The target is a DUF7793 domain-containing protein from Myxococcota, and its sequence, which may be one domain of a longer chain, is: MDEASTVTCTFRRDAQGVVHAVMRAGCEMTLADAKENVAMIFALGSSQRSRVLVDMRGVRSQTRDARQYFAGAEAEKATLAVALLIGSPVSRVLANFFLRLSPQRIPTALFTDEEAAIVWLVEQQA
The starting binder is an antibody Fv, with a heavy chain (HC) and a light chain (LC), and its sequence is: VH: EVQLVESGGGLVQPGGSLRLSCAASGFTFSDYAMVWVRQAPGKGLEWVAFIFEGTSRAYYADTMKGRFTISRDNSKNTLYLQMNSLRAEDTAVYYCTREDDDDLRLDVWGQGTLVTVSS VL: DIQMTQSPSSLSASVGDRVTITCSASSSVILVYWYQQKPGKSPKPWIYRTDTLESGVPSRFSGSGSGTDFTLTISSLQPEDFATYYCQHAYSVSYTFGQGTKVEIK

Residues are numbered sequentially along each chain, so the antibody numbers follow no standard antibody scheme. Every structure and every binding effect described here is computed, not measured in a laboratory.

The antibody sits on a mostly helical face of the target that mixes positive charge with greasy patches. Target R64, R67, R92 and R100 supply the charge; target P89, V93, F97, L99 and L110 supply much of the nonpolar surface, with polar N96 among them. In the starting model, HC E53 forms a salt bridge with target R64 and HC E99 forms one with target R100. HC F50 and F52 lie against target R100, and HC L104 covers target V93, N96, F97 and R100. From the light chain, L31 rests on target P89, R92 and V93, Y91 meets target L99, and the S92 backbone hydrogen-bonds to target N96 and R100. Each step below is compared with the working design, meaning the best version so far.

The first step is LC Y33->L, in CDR-L1. In this model, the substitution appears to leave the binder far worse at binding the target, so the working design stays as it is. LC Y33 has only slight contact with target V93, and with leucine there the model no longer settles on a reliable placement. Leucine lacks tyrosine's aromatic ring and hydroxyl, but so small a contact does not explain so large a predicted loss.

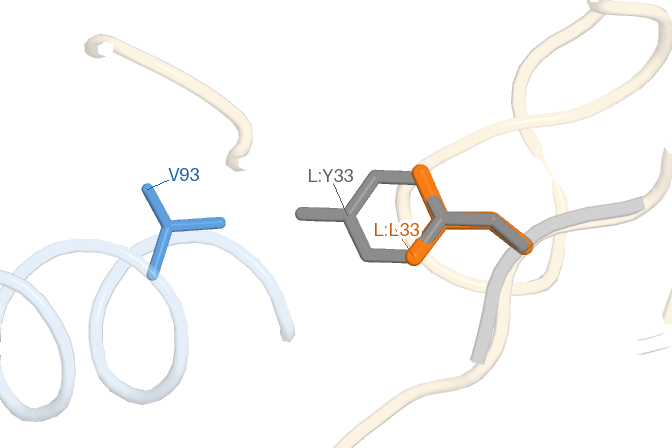
LC Y33->L in close-up, with the old side chain in gray, the new one in orange and target V93 in blue. The close-ups each come from a single predicted structure, whose polar contacts are dashed; some don't hold up in repeat predictions, and the text doesn't count them.

The next step is HC L104->G, in CDR-H3. Carrying it, the binder is, in relation to the working design, about unchanged in predicted binding, and the substitution is not kept. The leucine covers target V93, N96, F97 and R100, whereas the glycine only grazes target R92. The antibody also adopts a different pose, which may be how it makes up for the lost side chain.

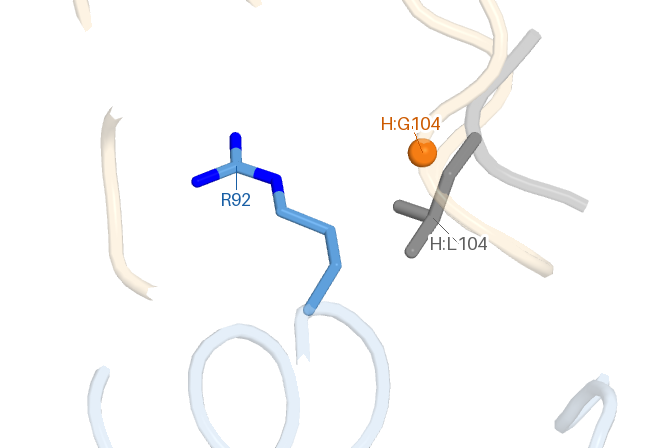
HC L104->G in close-up, with target R92 drawn.

HC D31->N follows, in CDR-H1. With this substitution, the binder is expected to bind more tightly, and N31 enters the working design. Both the old aspartate and the new asparagine touch target R64 only lightly. Elsewhere, LC S92 now also rests against target R100. Giving up a negative charge near an arginine would not obviously help, so the contacts leave this gain largely unexplained.

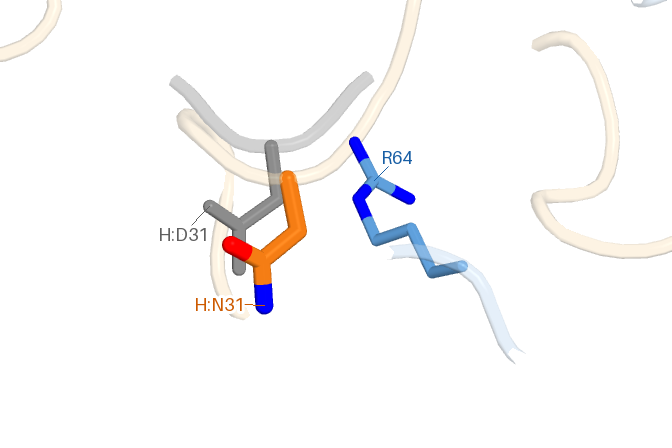
HC D31->N in close-up, with target R64 drawn.

Four substitutions come together in the following step: HC D102->G + HC R105->Y + LC I30->L + LC S92->A. The combined variant is predicted to bind the target far worse, and none of the four is carried forward. In the working design, HC D102 forms a salt bridge with target R67, HC R105 has no steady partner, the LC I30 backbone hydrogen-bonds to target R92, and LC S92 contacts target N96, L99 and R100. The model finds no dependable placement for the variant. Glycine cannot replace the charge of D102, which may contribute, but the step cannot say which change does the harm.

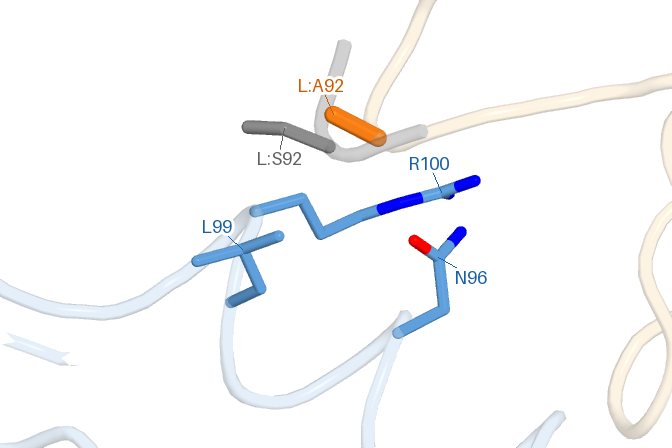
LC S92->A in close-up, with target N96, L99 and R100 drawn.

LC A90->N, in CDR-L3, is tested alone. In this model, it appears to leave the binder about as good at binding the target as before, and the alanine stays. Residue 90 hydrogen-bonds to target N96 through its backbone both before and after, which may be why the new side chain matters little. HC D101 gains a salt bridge with target R64, yet no clear predicted benefit follows.

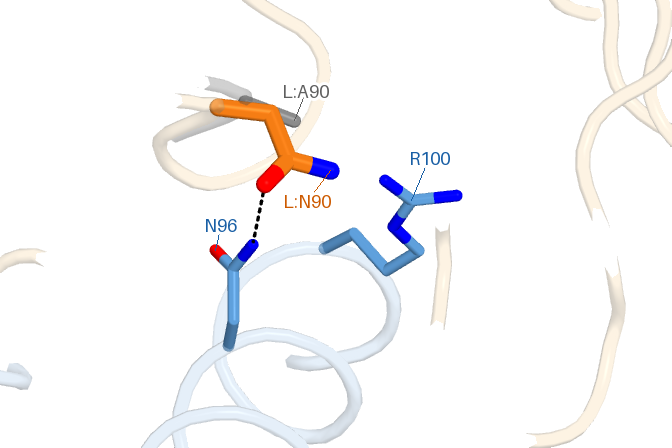
LC A90->N in close-up, with target N96 and R100 drawn.

Nearby in the same loop, the next step is LC V93->Y. Carrying it, the binder is, in relation to the working design, severely impaired in predicted binding, so the valine remains. The valine makes only slight contact with target R100; the tyrosine lies against that arginine and hydrogen-bonds to target Q104. The side chain of HC R57 also gains a hydrogen bond to the backbone of target L101. Against this, LC R49 leaves target P89, the LC A90 backbone loses its bond to target N96, and LC S92 no longer rests on target R100. The much larger tyrosine probably displaces its neighbors, and its own new contacts do not make up for them.

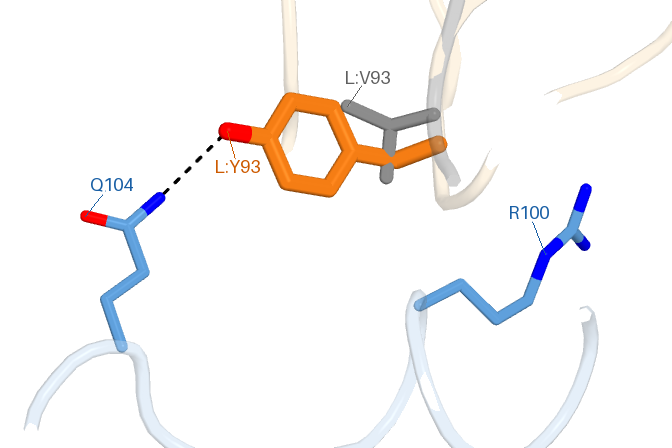
LC V93->Y in close-up, with target R100 and Q104 drawn.

Another combination follows: HC N31->D + HC D102->E + LC L31->V + LC S92->A. With these four, the binder is expected to bind less tightly, and the working design is kept. The pose shifts. HC D31 has no steady contact, and HC E102 gives up the salt bridge with target R67 for a light touch on target V93. LC V31 keeps target P89 and R92 but loses V93, and LC A92 keeps only its backbone bond to target N96. HC D101 also loses its backbone bond to target R67, while new contacts form at target I86, R92 and Q104. Valine is smaller than leucine, which may account for the reduced coverage at LC 31, but the overall loss belongs to the group.

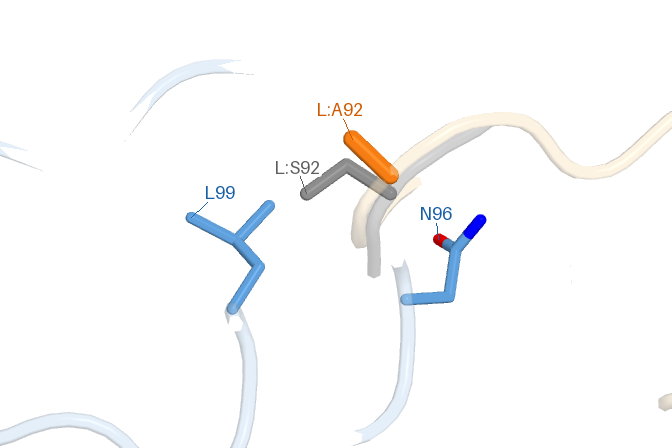
LC S92->A in close-up, with target N96 and L99 drawn.

HC Y59->Q, in CDR-H2, is a single change. The Q59 variant is predicted to bind the target far worse, and Y59 stays. Both side chains make only marginal contact with target Q104. The visible differences lie in the light chain: Y91 gains target L110, while the A90 backbone bond to target N96 and the S92 contact with target R100 disappear. Glutamine has no aromatic ring, so the tyrosine may matter more for supporting the antibody's own loops than for touching the target.

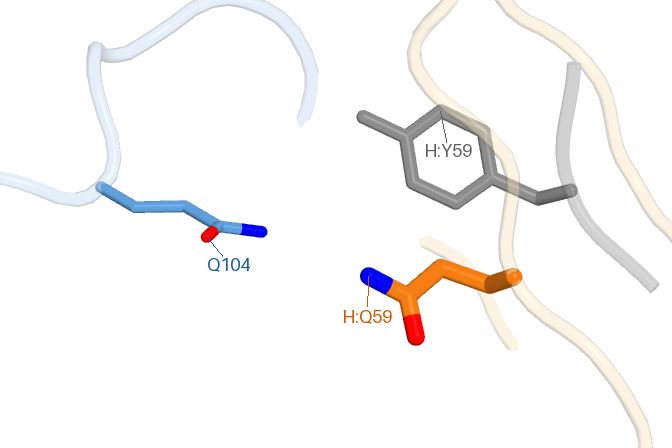
HC Y59->Q in close-up, with target Q104 drawn.

The same position is tried again with HC Y59->L. In this model, leucine appears to leave the binder far worse at binding the target, and the tyrosine is retained once more. This time no trustworthy placement emerges. Glutamine is polar and leucine is greasy, but neither is aromatic, which fits the idea that the ring is what matters here.

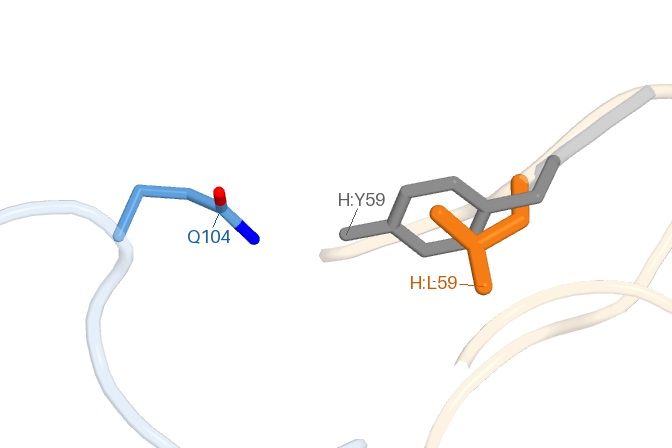
HC Y59->L in close-up, with target Q104 drawn.

In CDR-H3, the next step is HC D103->L. Carrying it, the binder is, in relation to the working design, greatly impaired in predicted binding, and D103 stays. The aspartate only skims target V93 and F97, so a greasy residue might look suitable, yet the model cannot place the leucine variant with confidence. The substitution removes a negative charge facing a target surface rich in arginine, which may be part of the cost.

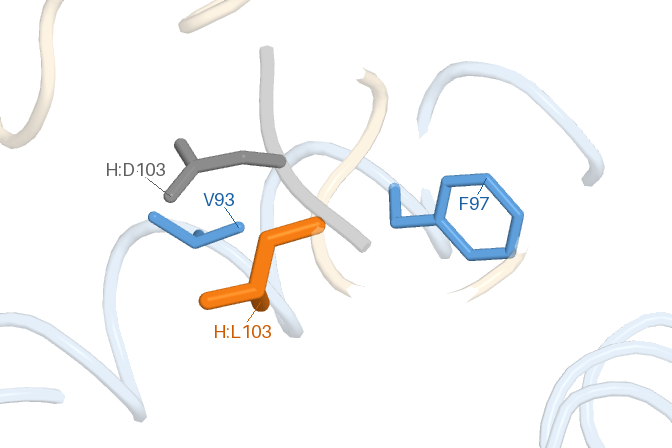
HC D103->L in close-up, with target V93 and F97 drawn.

Four more changes are then made at once: HC N31->Y + HC D101->S + LC S28->N + LC Y91->F. With them, the binder is expected to bind far less tightly, and all four are dropped. The working design has HC N31 near target R64, backbone hydrogen bonds from HC D101 to target R67 and from LC S28 to target R92, and LC Y91 against target L99. None of these can be traced in the variant, whose pose is unreliable. Serine lacks the charge of D101, a possible factor, but the effects cannot be separated.

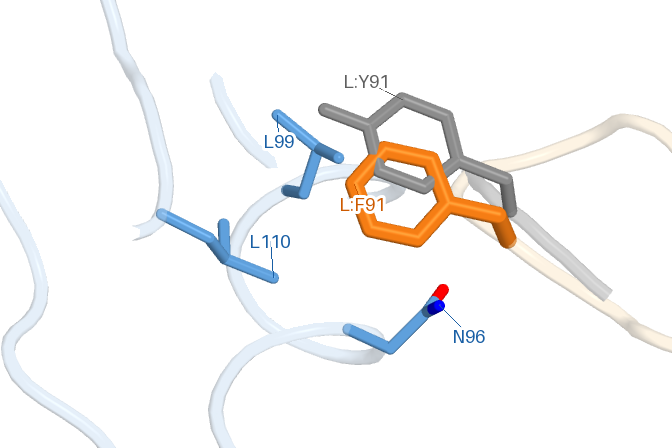
LC Y91->F in close-up, with target N96, L99 and L110 drawn.

The following set is HC E99->W + HC D101->E + LC V29->A + LC Y91->M. The combined variant is predicted to bind the target far worse, so the working design does not change. HC E99 pairs with target R100, and tryptophan cannot carry that charge. LC V29 covers target I86 and L110, where alanine offers less surface. Either loss could contribute, but with no settled pose the blame cannot be divided.

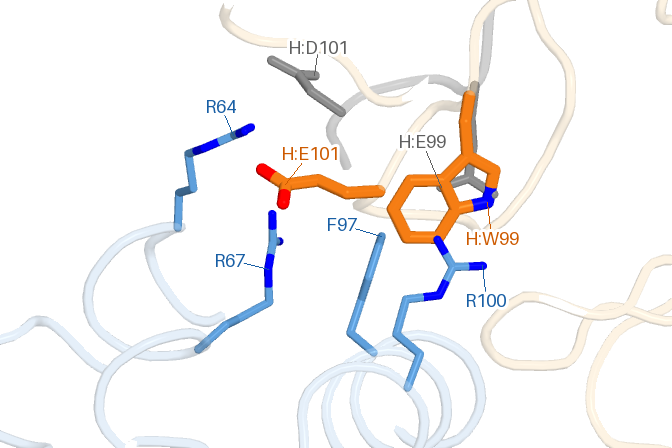
HC E99->W and HC D101->E in close-up, with target R64, R67, F97 and R100 drawn.

LC L31->R, in CDR-L1, stands alone. In this model, it appears to leave the binder far worse at binding the target, and L31 remains. The leucine rests on target P89, R92 and V93. Arginine brings a positive charge to a spot that already holds target R92, so repulsion is a likely reason, although the variant has no reliable pose in which to check it.

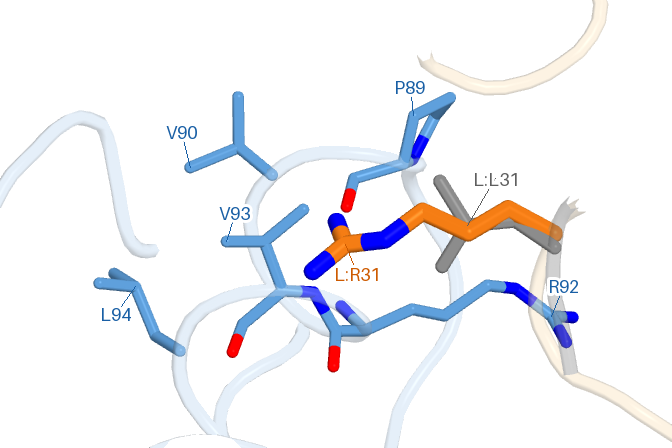
LC L31->R in close-up, with target P89, V90, R92, V93 and L94 drawn.

That arginine returns in a group: HC F50->V + LC L31->R + LC S92->I + LC Y95->H. Carrying these, the binder is, in relation to the working design, badly impaired in predicted binding, and nothing is kept. LC L31->R is heavily unfavorable by itself, so it may be enough to explain the result. The other three therefore remain unjudged, including the loss of the HC F50 ring that lies on target R100.

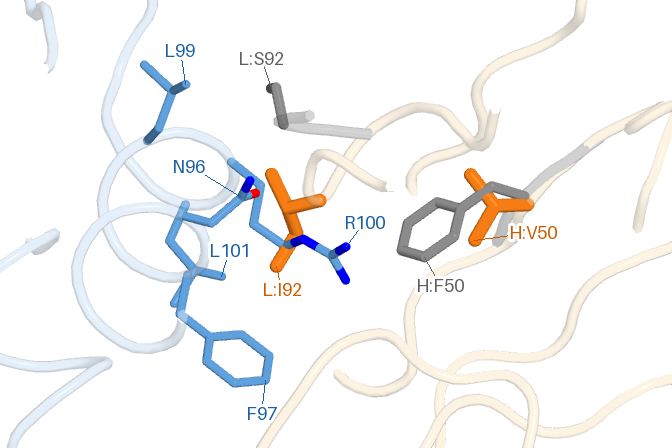
LC S92->I and HC F50->V in close-up, with target N96, F97, L99, R100 and L101 drawn.

HC F50->Y, in CDR-H2, isolates a change at that position. With tyrosine, the binder is expected to bind far less tightly, and the phenylalanine stays. The new ring still lies on target R100, and LC Y95 gains both packing and a hydrogen bond there. However, HC D102 loses its salt bridge with target R67, the LC A90 backbone lets go of target N96, and LC S92 leaves target R100. The added hydroxyl makes the side chain larger and more polar, which may disturb this arrangement.

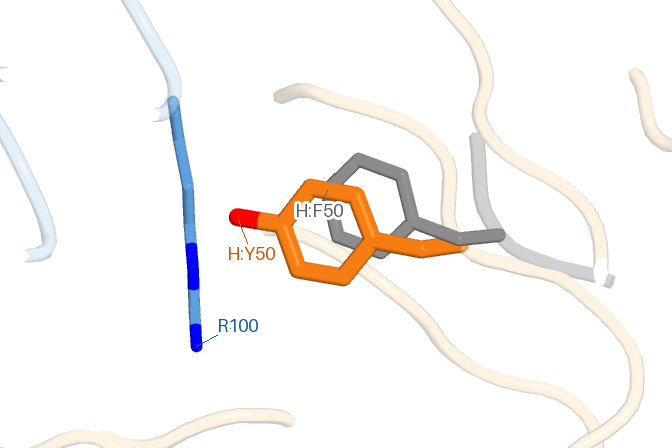
HC F50->Y in close-up, with target R100 drawn.

Next comes HC E99->M, in CDR-H3. The M99 variant is predicted to bind the target far worse, and E99 is retained. Glutamate forms a salt bridge with target R100; methionine is uncharged and cannot, which is the likeliest reason for the loss. The model gives no dependable pose for the variant.

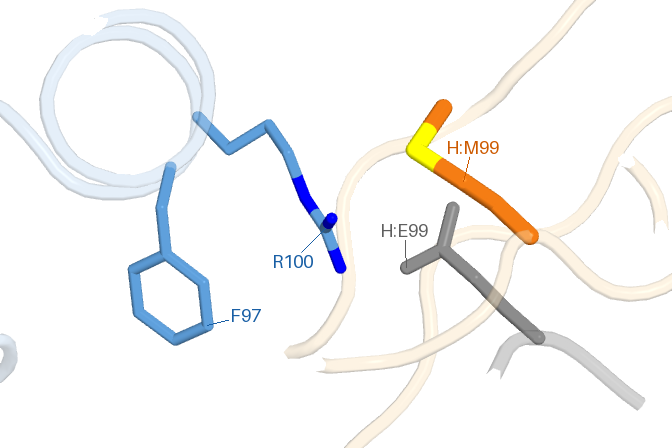
HC E99->M in close-up, with target F97 and R100 drawn.

The step after that joins HC D102->E + LC I30->L + LC A90->N + LC S92->A. In this model, the four together appear to leave the binder better at binding the target, and all are carried forward. HC E102 gives up the salt bridge with target R67 and only brushes target V93 and F97, but HC D101 now forms salt bridges with both R64 and R67 of the target. LC L30 keeps its backbone bond to target R92 and adds contacts with target R92, N96 and L110. LC N90 and A92 keep their predecessors' contacts, and HC L104 reaches target R100. In exchange, the LC S28 backbone loses target R92 and LC V29 loses target L110. The stronger charge pairing may help, but the gain belongs to the combination.

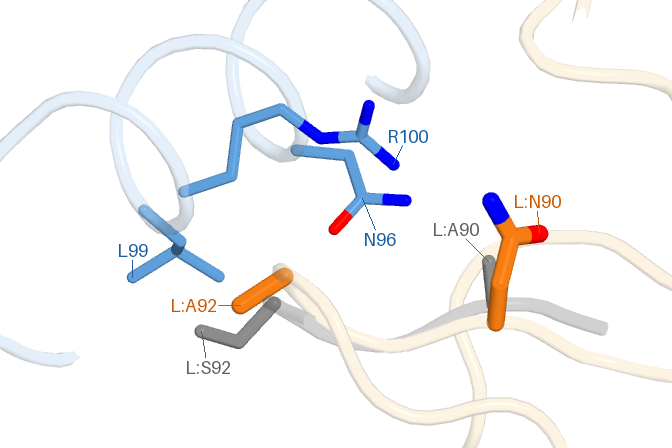
LC S92->A and LC A90->N in close-up, with target N96, L99 and R100 drawn.

This last working design is the best of the series, predicted to bind far better than the starting antibody, with moderate confidence in its modelled interface. It carries HC D31->N, HC D102->E, LC I30->L, LC A90->N and LC S92->A, and its sequence is: VH: EVQLVESGGGLVQPGGSLRLSCAASGFTFSNYAMVWVRQAPGKGLEWVAFIFEGTSRAYYADTMKGRFTISRDNSKNTLYLQMNSLRAEDTAVYYCTREDDEDLRLDVWGQGTLVTVSS VL: DIQMTQSPSSLSASVGDRVTITCSASSSVLLVYWYQQKPGKSPKPWIYRTDTLESGVPSRFSGSGSGTDFTLTISSLQPEDFATYYCQHNYAVSYTFGQGTKVEIK

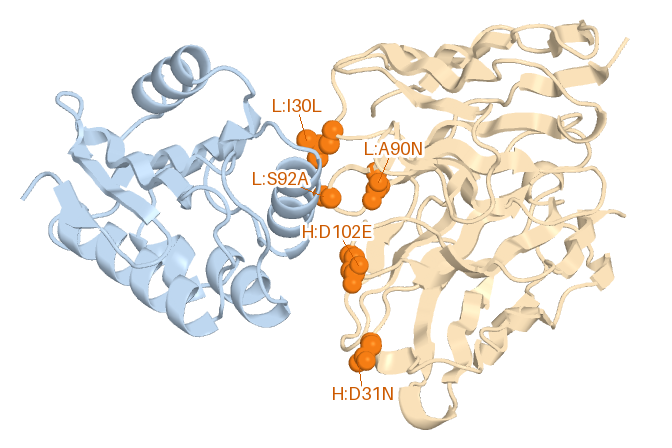
The whole final complex, with the target in pale blue, the binder in pale orange and the side chains that differ from the start as orange spheres.

What this target wants, according to these predictions, is negative charge and aromatic surface for its arginines, and fitted nonpolar side chains between them. The predictions favor glutamate at HC 99, facing target R100, and aspartate at HC 103. Aspartate at HC 101 pairs with target R64 and R67 in the final model, though its replacements were only tried in groups. At HC 102, glutamate appears in both a losing and a winning combination, so its own effect is open.

Phenylalanine is favored over tyrosine at HC 50, and tyrosine over glutamine or leucine at HC 59, even though HC Y59 hardly meets the target. Asparagine is favored over aspartate at HC 31, a reminder that not every acid near an arginine helps. HC L104 covers much of the site, yet its loss is predicted to be tolerated through a different pose.

In the light chain, the predictions favor keeping tyrosine at 33, leucine rather than arginine at 31, and compact valine rather than tyrosine at 93. Asparagine at 90 is neutral alone. Leucine at 30 and alanine at 92 suit the final combination but also occur in losing ones, so neither is proven helpful by itself. The changes to avoid are added positive charge at LC 31, bulk at LC 93 and loss of the acid at HC 99. A new contact is not enough if neighboring contacts are lost to make it.